# Changing a minibinder against an SCP2 domain

The surface this binder covers is a largely hydrophobic patch, formed by helices and a neighboring strand and loop, with lysines and arginines around its rim. It belongs to an SCP2 domain-containing protein from Actinomycetota. Every structure and binding outcome here is a computational prediction, not a measurement.

Target sequence: MASVDECRQALHDLAARLDANAETRGKLDLDRTLACRVTDLGTAFHARLTGGRLVDITDGDDPKAKIALTAASDDLIALVTGKLDVTKAVASRQVSIKANPFDLLKLRKLL

Starting binder, 68 residues: EKFLFRKNFSYEEKVELAGDFFESSGSEEGKFLYNQFLRYAEESDEEEFEEMWEQFEEEYLEEYLENQ

Predicted structure:
Amino acid sequence: MASVDECRQALHDLAARLDANAETRGKLDLDRTLACRVTDLGTAFHARLTGGRLVDITDGDDPKAKIALTAASDDLIALVTGKLDVTKAVASRQVSIKANPFDLLKLRKLL
Amino acid sequence: EKFLFRKNFSYEEKVELAGDFFESSGSEEGKFLYNQFLRYAEESDEEEFEEMWEQFEEEYLEEYLENQ
């Protein structure tokens, strides 16, 4: 079980990695609000995914977010650090994601 | 295909077209994305679903149907 601070730092670390790659993907045509809900901590974060960057990471839920991830704290850390395969985790219902699949496809085409 | 020149689709026709599109390659990624389409359709309201469908139509569908 990770802490709220560990989850928050992991999201900022992900944002930094996305920023490092954003100039090579500057034509990404996607701008979505995002929520991340952490089940075992009873907390959430929200942010904005725009231009291949994750910005405005903030504590608290965004109930109207266009992309919503729901996971336990350890699973969130594993996803963000690349240690947990998103496809397998969603298929096994280890994590849950609500996202327009054509947005997911668009991200794949640019990677 | 019976959908080639239609301007409107029923919900069942949209589900069938999405399945054809995502799973046409037979890849595990395609199967995953089709499953996400089905879950998104179940979980979203009418406005969210129609926004997703409009994105599909604008960006992918016409070209996909022409190549079938």

Each mutant is made from and compared with the reference, the best design so far. Residues belong to the binder unless marked as the target's.

## F32R + Y40M

Problem: Does F32R + Y40M compromise binding relative to the reference?

Solution: Yes, severely, by prediction. In the reference, helix 2 rests F32 on target T87 and V90, and Y40 on target residues 98–101. The mutant has no reliable placement, so its contacts are unknown. Losing two aromatic rings and putting a charge against a nonpolar surface could both contribute.

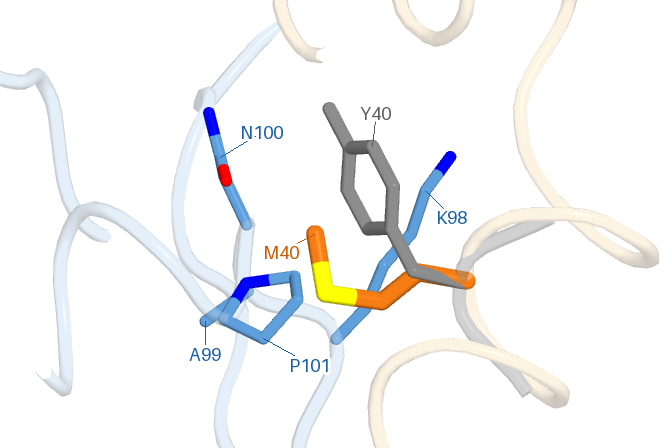
Y40M laid onto the earlier pose near target K98, A99, N100 and P101, with the old side chain gray, the new one orange and target residues blue. Throughout, dashed lines are the polar contacts of just the one model drawn; the text goes by what most predictions agree on, which may be fewer bonds.

## E48A + Q55I

Problem: What does E48A + Q55I do to binding?

Solution: It greatly impairs predicted binding. On helix 3, E48 forms a salt bridge with target K98, and Q55 hydrogen-bonds to target N100 and D103. Neither replacement can make those bonds, which may be why the mutant finds no dependable pose.

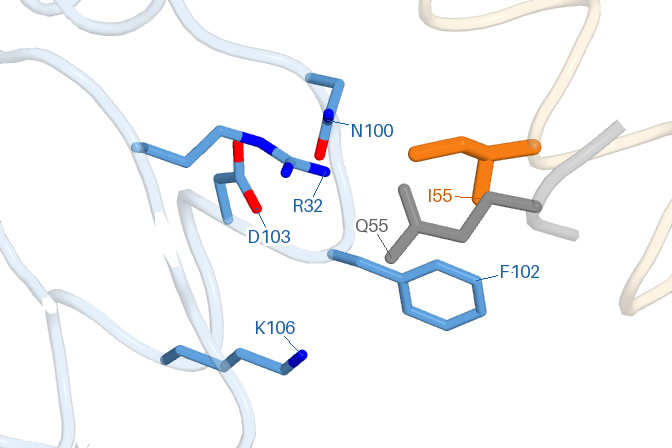
Q55I with target R32, N100, F102, D103 and K106.

## L33N + Q55E

Problem: Is L33N + Q55E a better, worse or equivalent binder?

Solution: Worse, as modelled. L33, on helix 2, lies against target L104 and L105, whereas polar N33 only grazes the latter. E55 trades glutamine's hydrogen bonds for a salt bridge with target R32. F32 gains target L104, but Y60 loses target L105. The gains apparently fail to cover the losses.

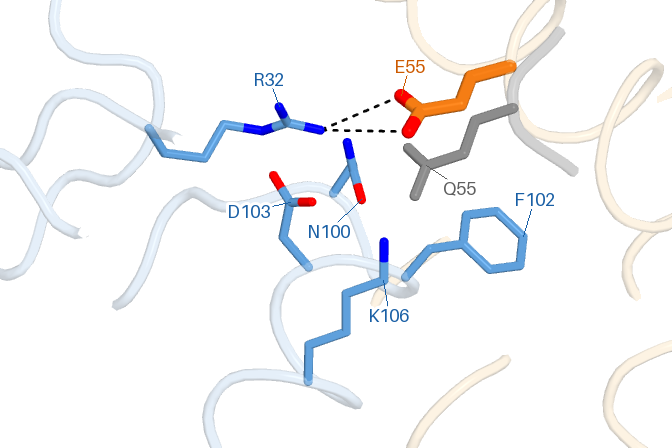
Q55E with target R32, N100, D103 and K106.

## Y40W + Q55S

Problem: Does Y40W + Q55S disrupt association with the target?

Solution: Yes, heavily: the prediction yields no trustworthy complex. Tryptophan may be too bulky for tyrosine's place along target residues 98–101, and serine too short to reach target N100 and D103.

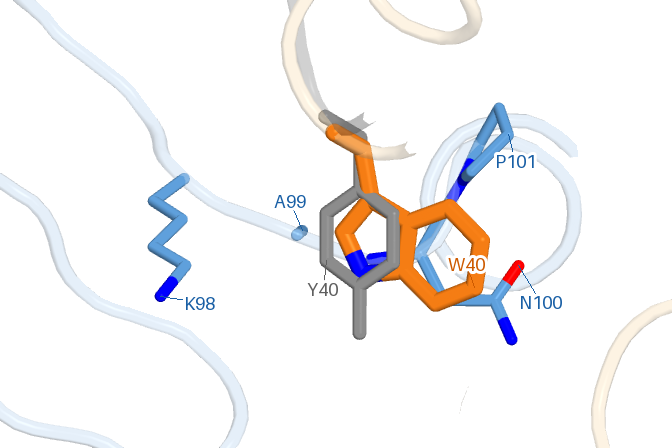
Y40W with target K98, A99, N100 and P101.

## S25M

Problem: Is S25M predicted to bind less well than the reference?

Solution: No, better binding is predicted. S25, on helix 1, has no lasting contact, while M25 brushes target L105. A longer nonpolar side chain may help cover that leucine, though so light a touch is only a partial explanation. This mutant becomes the reference.

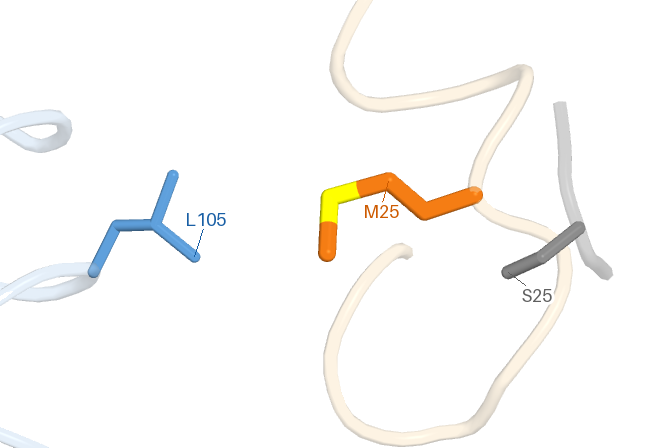
S25M with target L105.

## E29F + R39K

Problem: Does E29F + R39K cost anything in binding?

Solution: No, it gains predicted binding. On helix 2, position 29 gives up a salt bridge with target R108 and instead lays a ring against target T87, L105, R108 and L111. R39 sits near the like-charged target R93, whereas K39 hydrogen-bonds to target S96 and the backbone of target I97. Q36 also bonds to that backbone, and F32 reaches target L104. Nonpolar burial and reduced repulsion may both help, and both changes join the reference.

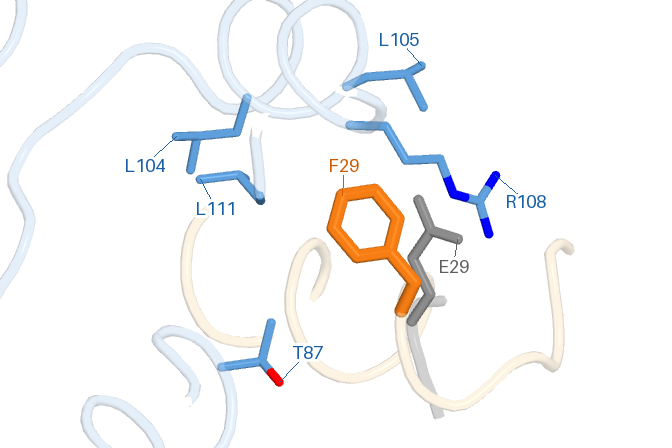
E29F with target T87, L105, R108 and L111.

## K39R + F56I

Problem: Does K39R + F56I compromise binding?

Solution: Yes, predicted binding falls sharply. Restoring arginine removes the bonds to target S96 and I97 and returns a positive charge to the vicinity of target R93. On helix 3, I56 still meets target F102, but without ring-to-ring packing. Either change could be responsible.

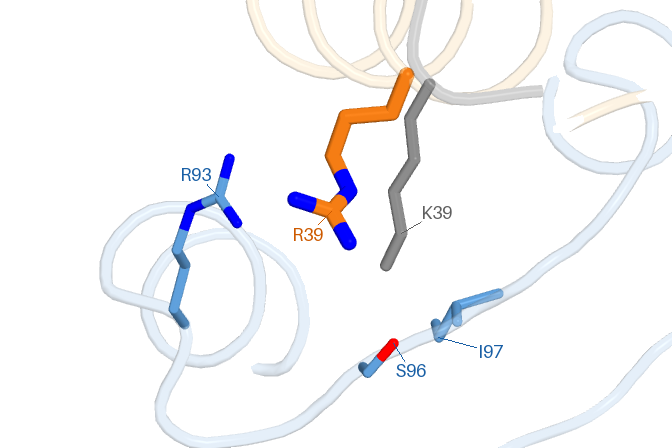
K39R with target R93, S96 and I97.

## D20L

Problem: How does D20L affect binding?

Solution: It impairs computed binding. Neither residue at this helix 1 position holds a contact with the target, and L33 even gains target P101. The contacts do not explain the decline.

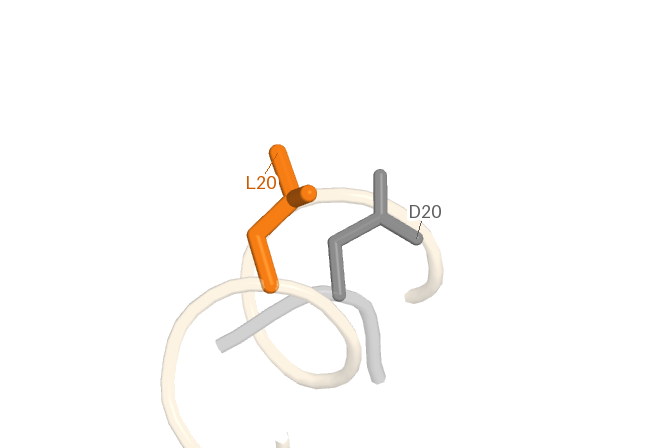
D20L, with no target residue close enough to draw.

## F32A + L33S

Problem: Is F32A + L33S better, worse or equivalent?

Solution: Much worse, by prediction. F32 and L33 together cover target T87, V90, L104 and L105, but their small replacements merely skim target T87 and L105. F29 loses target T87 and Y60 loses target L105. Although F22 and M25 settle against that leucine, the middle of the interface is probably left underfilled.

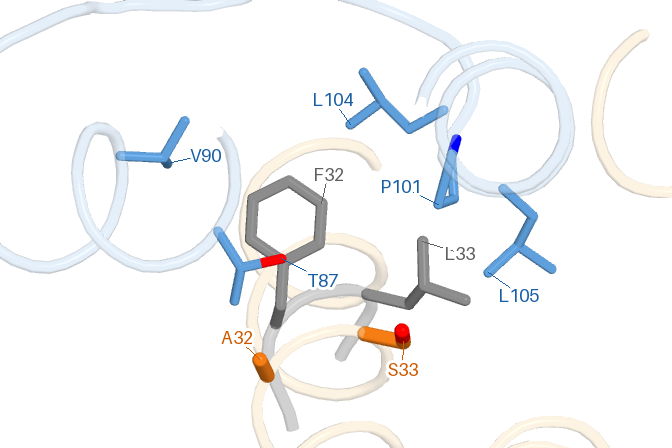
F32A + L33S with target T87, V90, L104 and L105.

## F21L + S44I

Problem: Does F21L + S44I disrupt association?

Solution: Yes, the modelled association is far weaker. F21, on helix 1, presses against target F102, which the smaller leucine hardly reaches. In a loop, I44 loses serine's faint contact with target K98. M25 packs closer to target L105, but the bridge from E51 to target K66 breaks. Thinner cover over target F102 is one plausible cause.

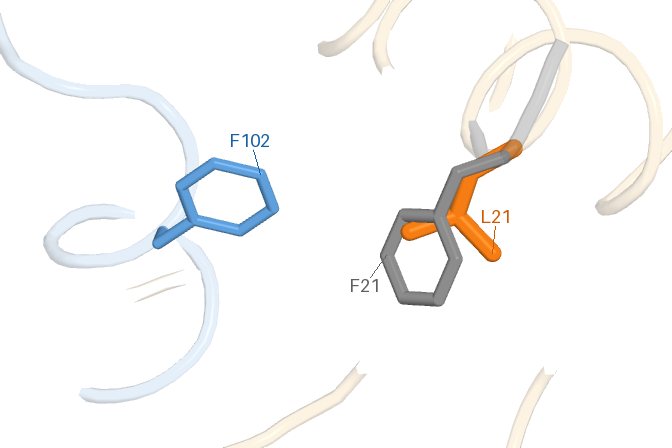
F21L with target F102.

## F32H + E43W

Problem: Is weaker binding predicted for F32H + E43W?

Solution: Yes, much weaker binding is predicted. The smaller, more polar H32 keeps target V90 but loses target T87 and L104. On helix 2, W43 leans on target K98, which E43 only brushes. L33 gains target P101 and E48 bridges to target K66, yet F29, Q36 and K39 lose target L105, L104 and S96, respectively. Helix 2 appears less well seated.

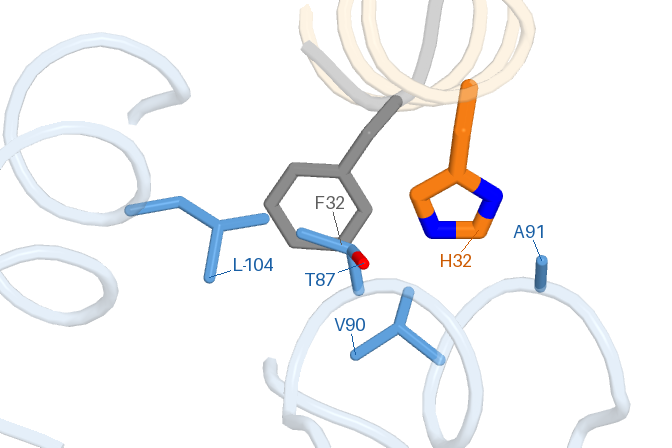
F32H with target T87, V90 and L104.

## E43W + M52I

Problem: Does E43W + M52I cost any binding?

Solution: Yes, a great deal of predicted binding is lost. M52, on helix 3, spans target N100, P101 and F102, while the shorter, branched isoleucine misses the proline. W43 again rests on target K98, and K39 again loses target S96, so tryptophan may be disturbing that bond.

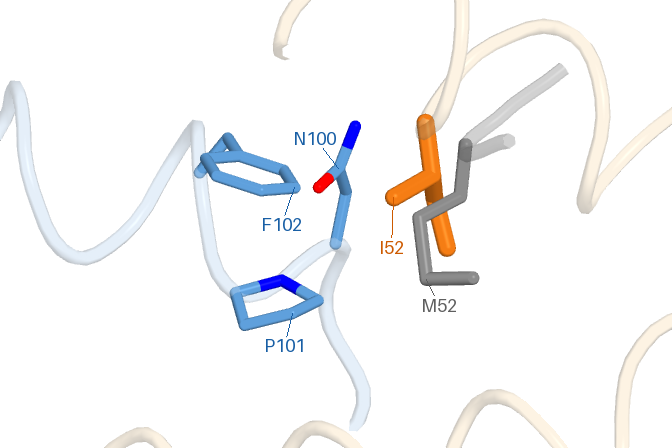
M52I with target N100, P101 and F102.

## F29Q + E48D

Problem: Does F29Q + E48D compromise binding?

Solution: Yes, badly, and the prediction offers no credible pose. Glutamine removes the ring that covers target T87, L105, R108 and L111. Aspartate keeps the charge of E48 but may be too short to reach target K98.

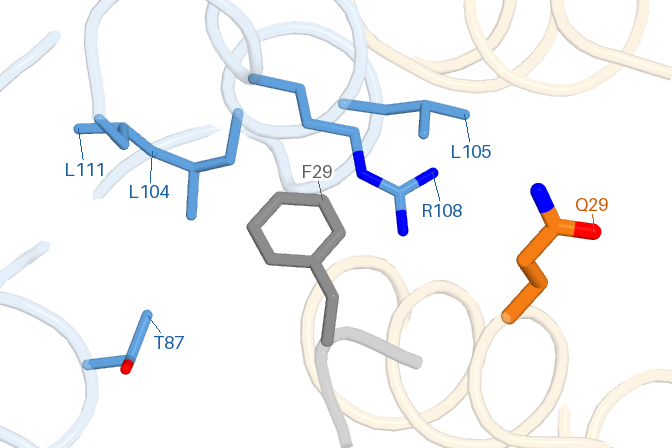
F29Q laid onto the earlier pose near target T87, L105, R108 and L111.

## L33I + E43K

Problem: What does L33I + E43K do to binding?

Solution: It weakens modelled binding. I33 retains target L104 but not L105, and K43 loses the light touch on target K98, perhaps through repulsion. F29, F32 and K39 also lose target T87, L104 and S96, respectively. Side-chain shape may matter at position 33 as well as hydrophobicity.

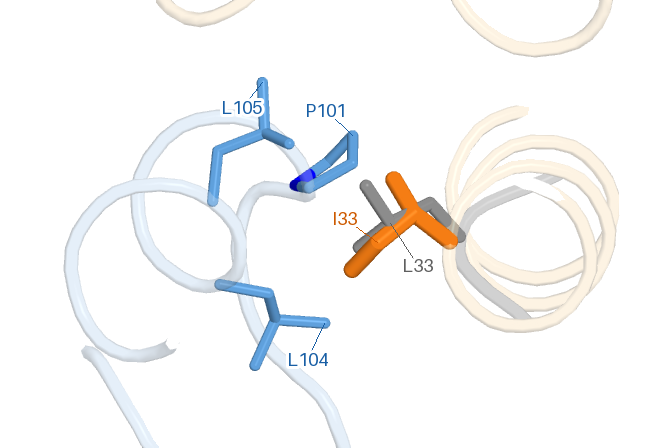
L33I with target P101, L104 and L105.

## F32Y + Y60L

Problem: Is F32Y + Y60L better, worse or equivalent?

Solution: Far worse, as computed. Like histidine, Y32 keeps only target V90, suggesting that polar rings fit poorly here. On helix 3, L60 holds target F102 but loses tyrosine's contact with target L105. L33 gains target P101 and Q55 bonds to target R32, while K39 loses target S96.

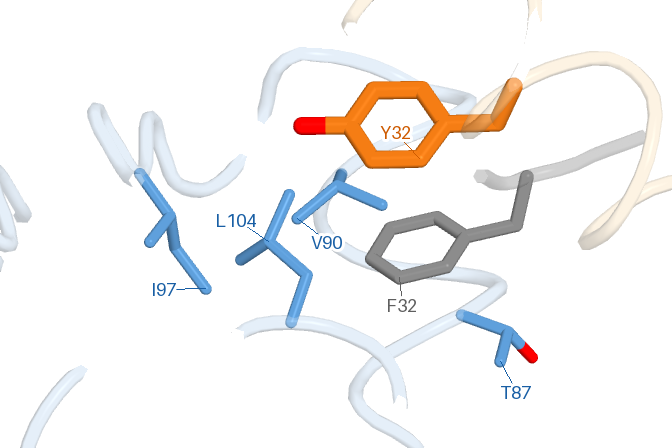
F32Y with target T87, V90, I97 and L104.

## F29W + E51D

Problem: Does F29W + E51D disrupt association?

Solution: Yes, predicted association is weaker. The larger W29 keeps target T87, R108 and L111 but exchanges target L105 for V86. On helix 3, D51 loses glutamate's salt bridge with target K66, probably for lack of reach. L33 gains target P101, apparently without making up the difference.

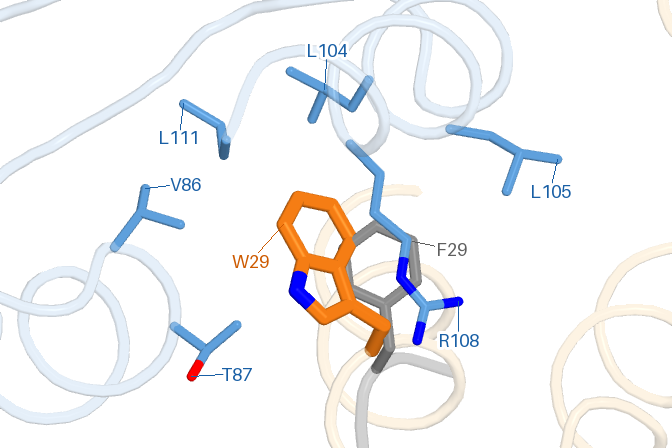
F29W with target V86, T87, L105, R108 and L111.

## A18M + D45T

Problem: Is A18M + D45T predicted to bind less well?

Solution: No, it is predicted to bind better. On helix 1, A18 makes no lasting contact, but M18 extends to target F102. Loop position 45 stays clear of the target with either residue. Extra nonpolar cover is the visible explanation, though D45T may act indirectly. Both changes enter the reference.

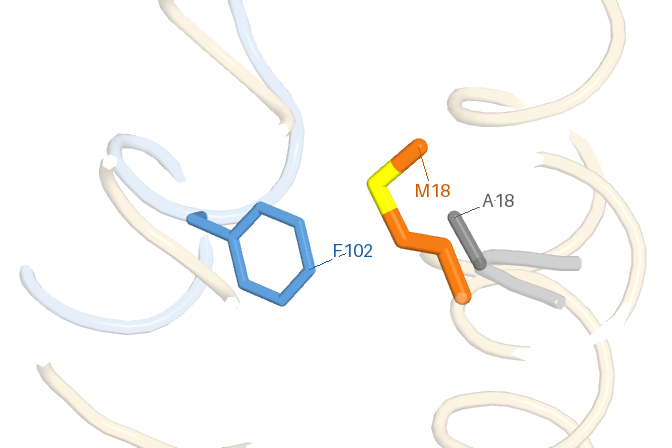
A18M with target F102.

## L33A + E48M

Problem: Does L33A + E48M cost anything in binding?

Solution: Yes, the predicted loss is large. A33 only grazes target P101 and L105, giving up leucine's hold on target L104 and L105. Uncharged M48 cannot bridge to target K98 and just brushes it. F22 and M25 close on target L105, but F29 loses target T87 and L111, and K39 loses the target I97 backbone. The effects seem to spread along helix 2.

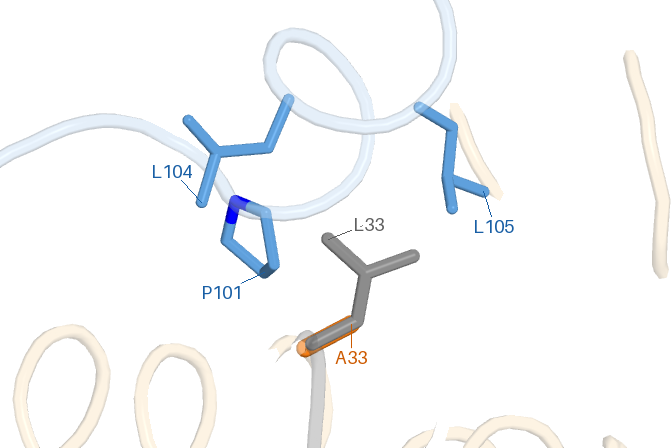
L33A with target P101, L104 and L105.

## M52G

Problem: Does M52G compromise binding?

Solution: Yes, predicted binding declines. Methionine packs across target N100, P101 and F102, whereas glycine scarcely meets N100 and F102 and misses P101. Y40 also loses target K98. As with isoleucine, lost reach likely matters, and glycine may loosen helix 3 too.

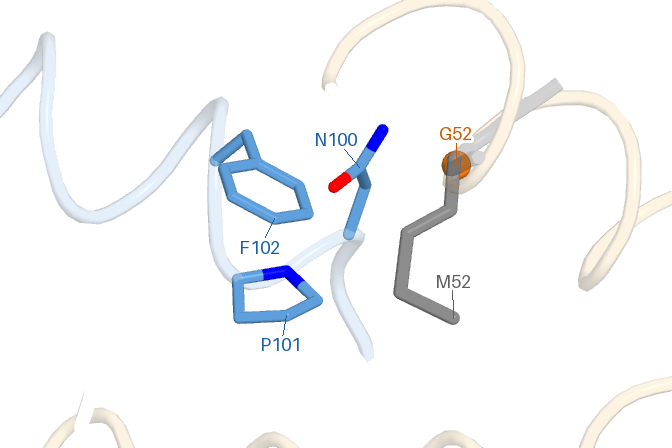
M52G with target N100, P101 and F102.

## A18M + S25M + E29F + R39K + D45T

The best design carries these five changes. Its interface is confidently modelled, and it is predicted to bind far better than the starting binder.

Final sequence: EKFLFRKNFSYEEKVELMGDFFESMGSEFGKFLYNQFLKYAEESTEEEFEEMWEQFEEEYLEEYLENQ

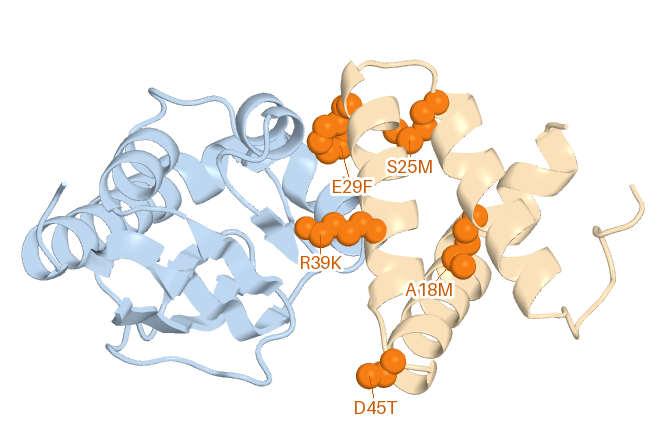
The whole final complex, with the target pale blue, the binder pale orange and side chains that differ from the start as orange spheres.

## What the target wants

The predictions favor generous nonpolar cover of target P101, F102, L104 and L105. M18, F21, F22, M52, F56 and Y60 surround target F102. Helix 2 supplies phenylalanines at 29, 32 and 37, leucine at 33 and tyrosine at 40, while methionine is preferred to serine at 25.

At the rim, they favor polar side chains with enough reach: Q36 and K39 for the target strand at S96 and I97, Q55 for target N100 and D103, and glutamates at 48, 51 and 59 for target K98, K66 and K106.

They disfavor smaller or more polar residues at 32 and 33, shorter ones at 52, shortened or neutralized rim glutamates, arginine at 39 and tryptophan at 43. Added hydrophobicity is no general remedy, as D20L shows. Most of these preferences are inferred from paired changes, since only S25M, D20L and M52G are tested alone.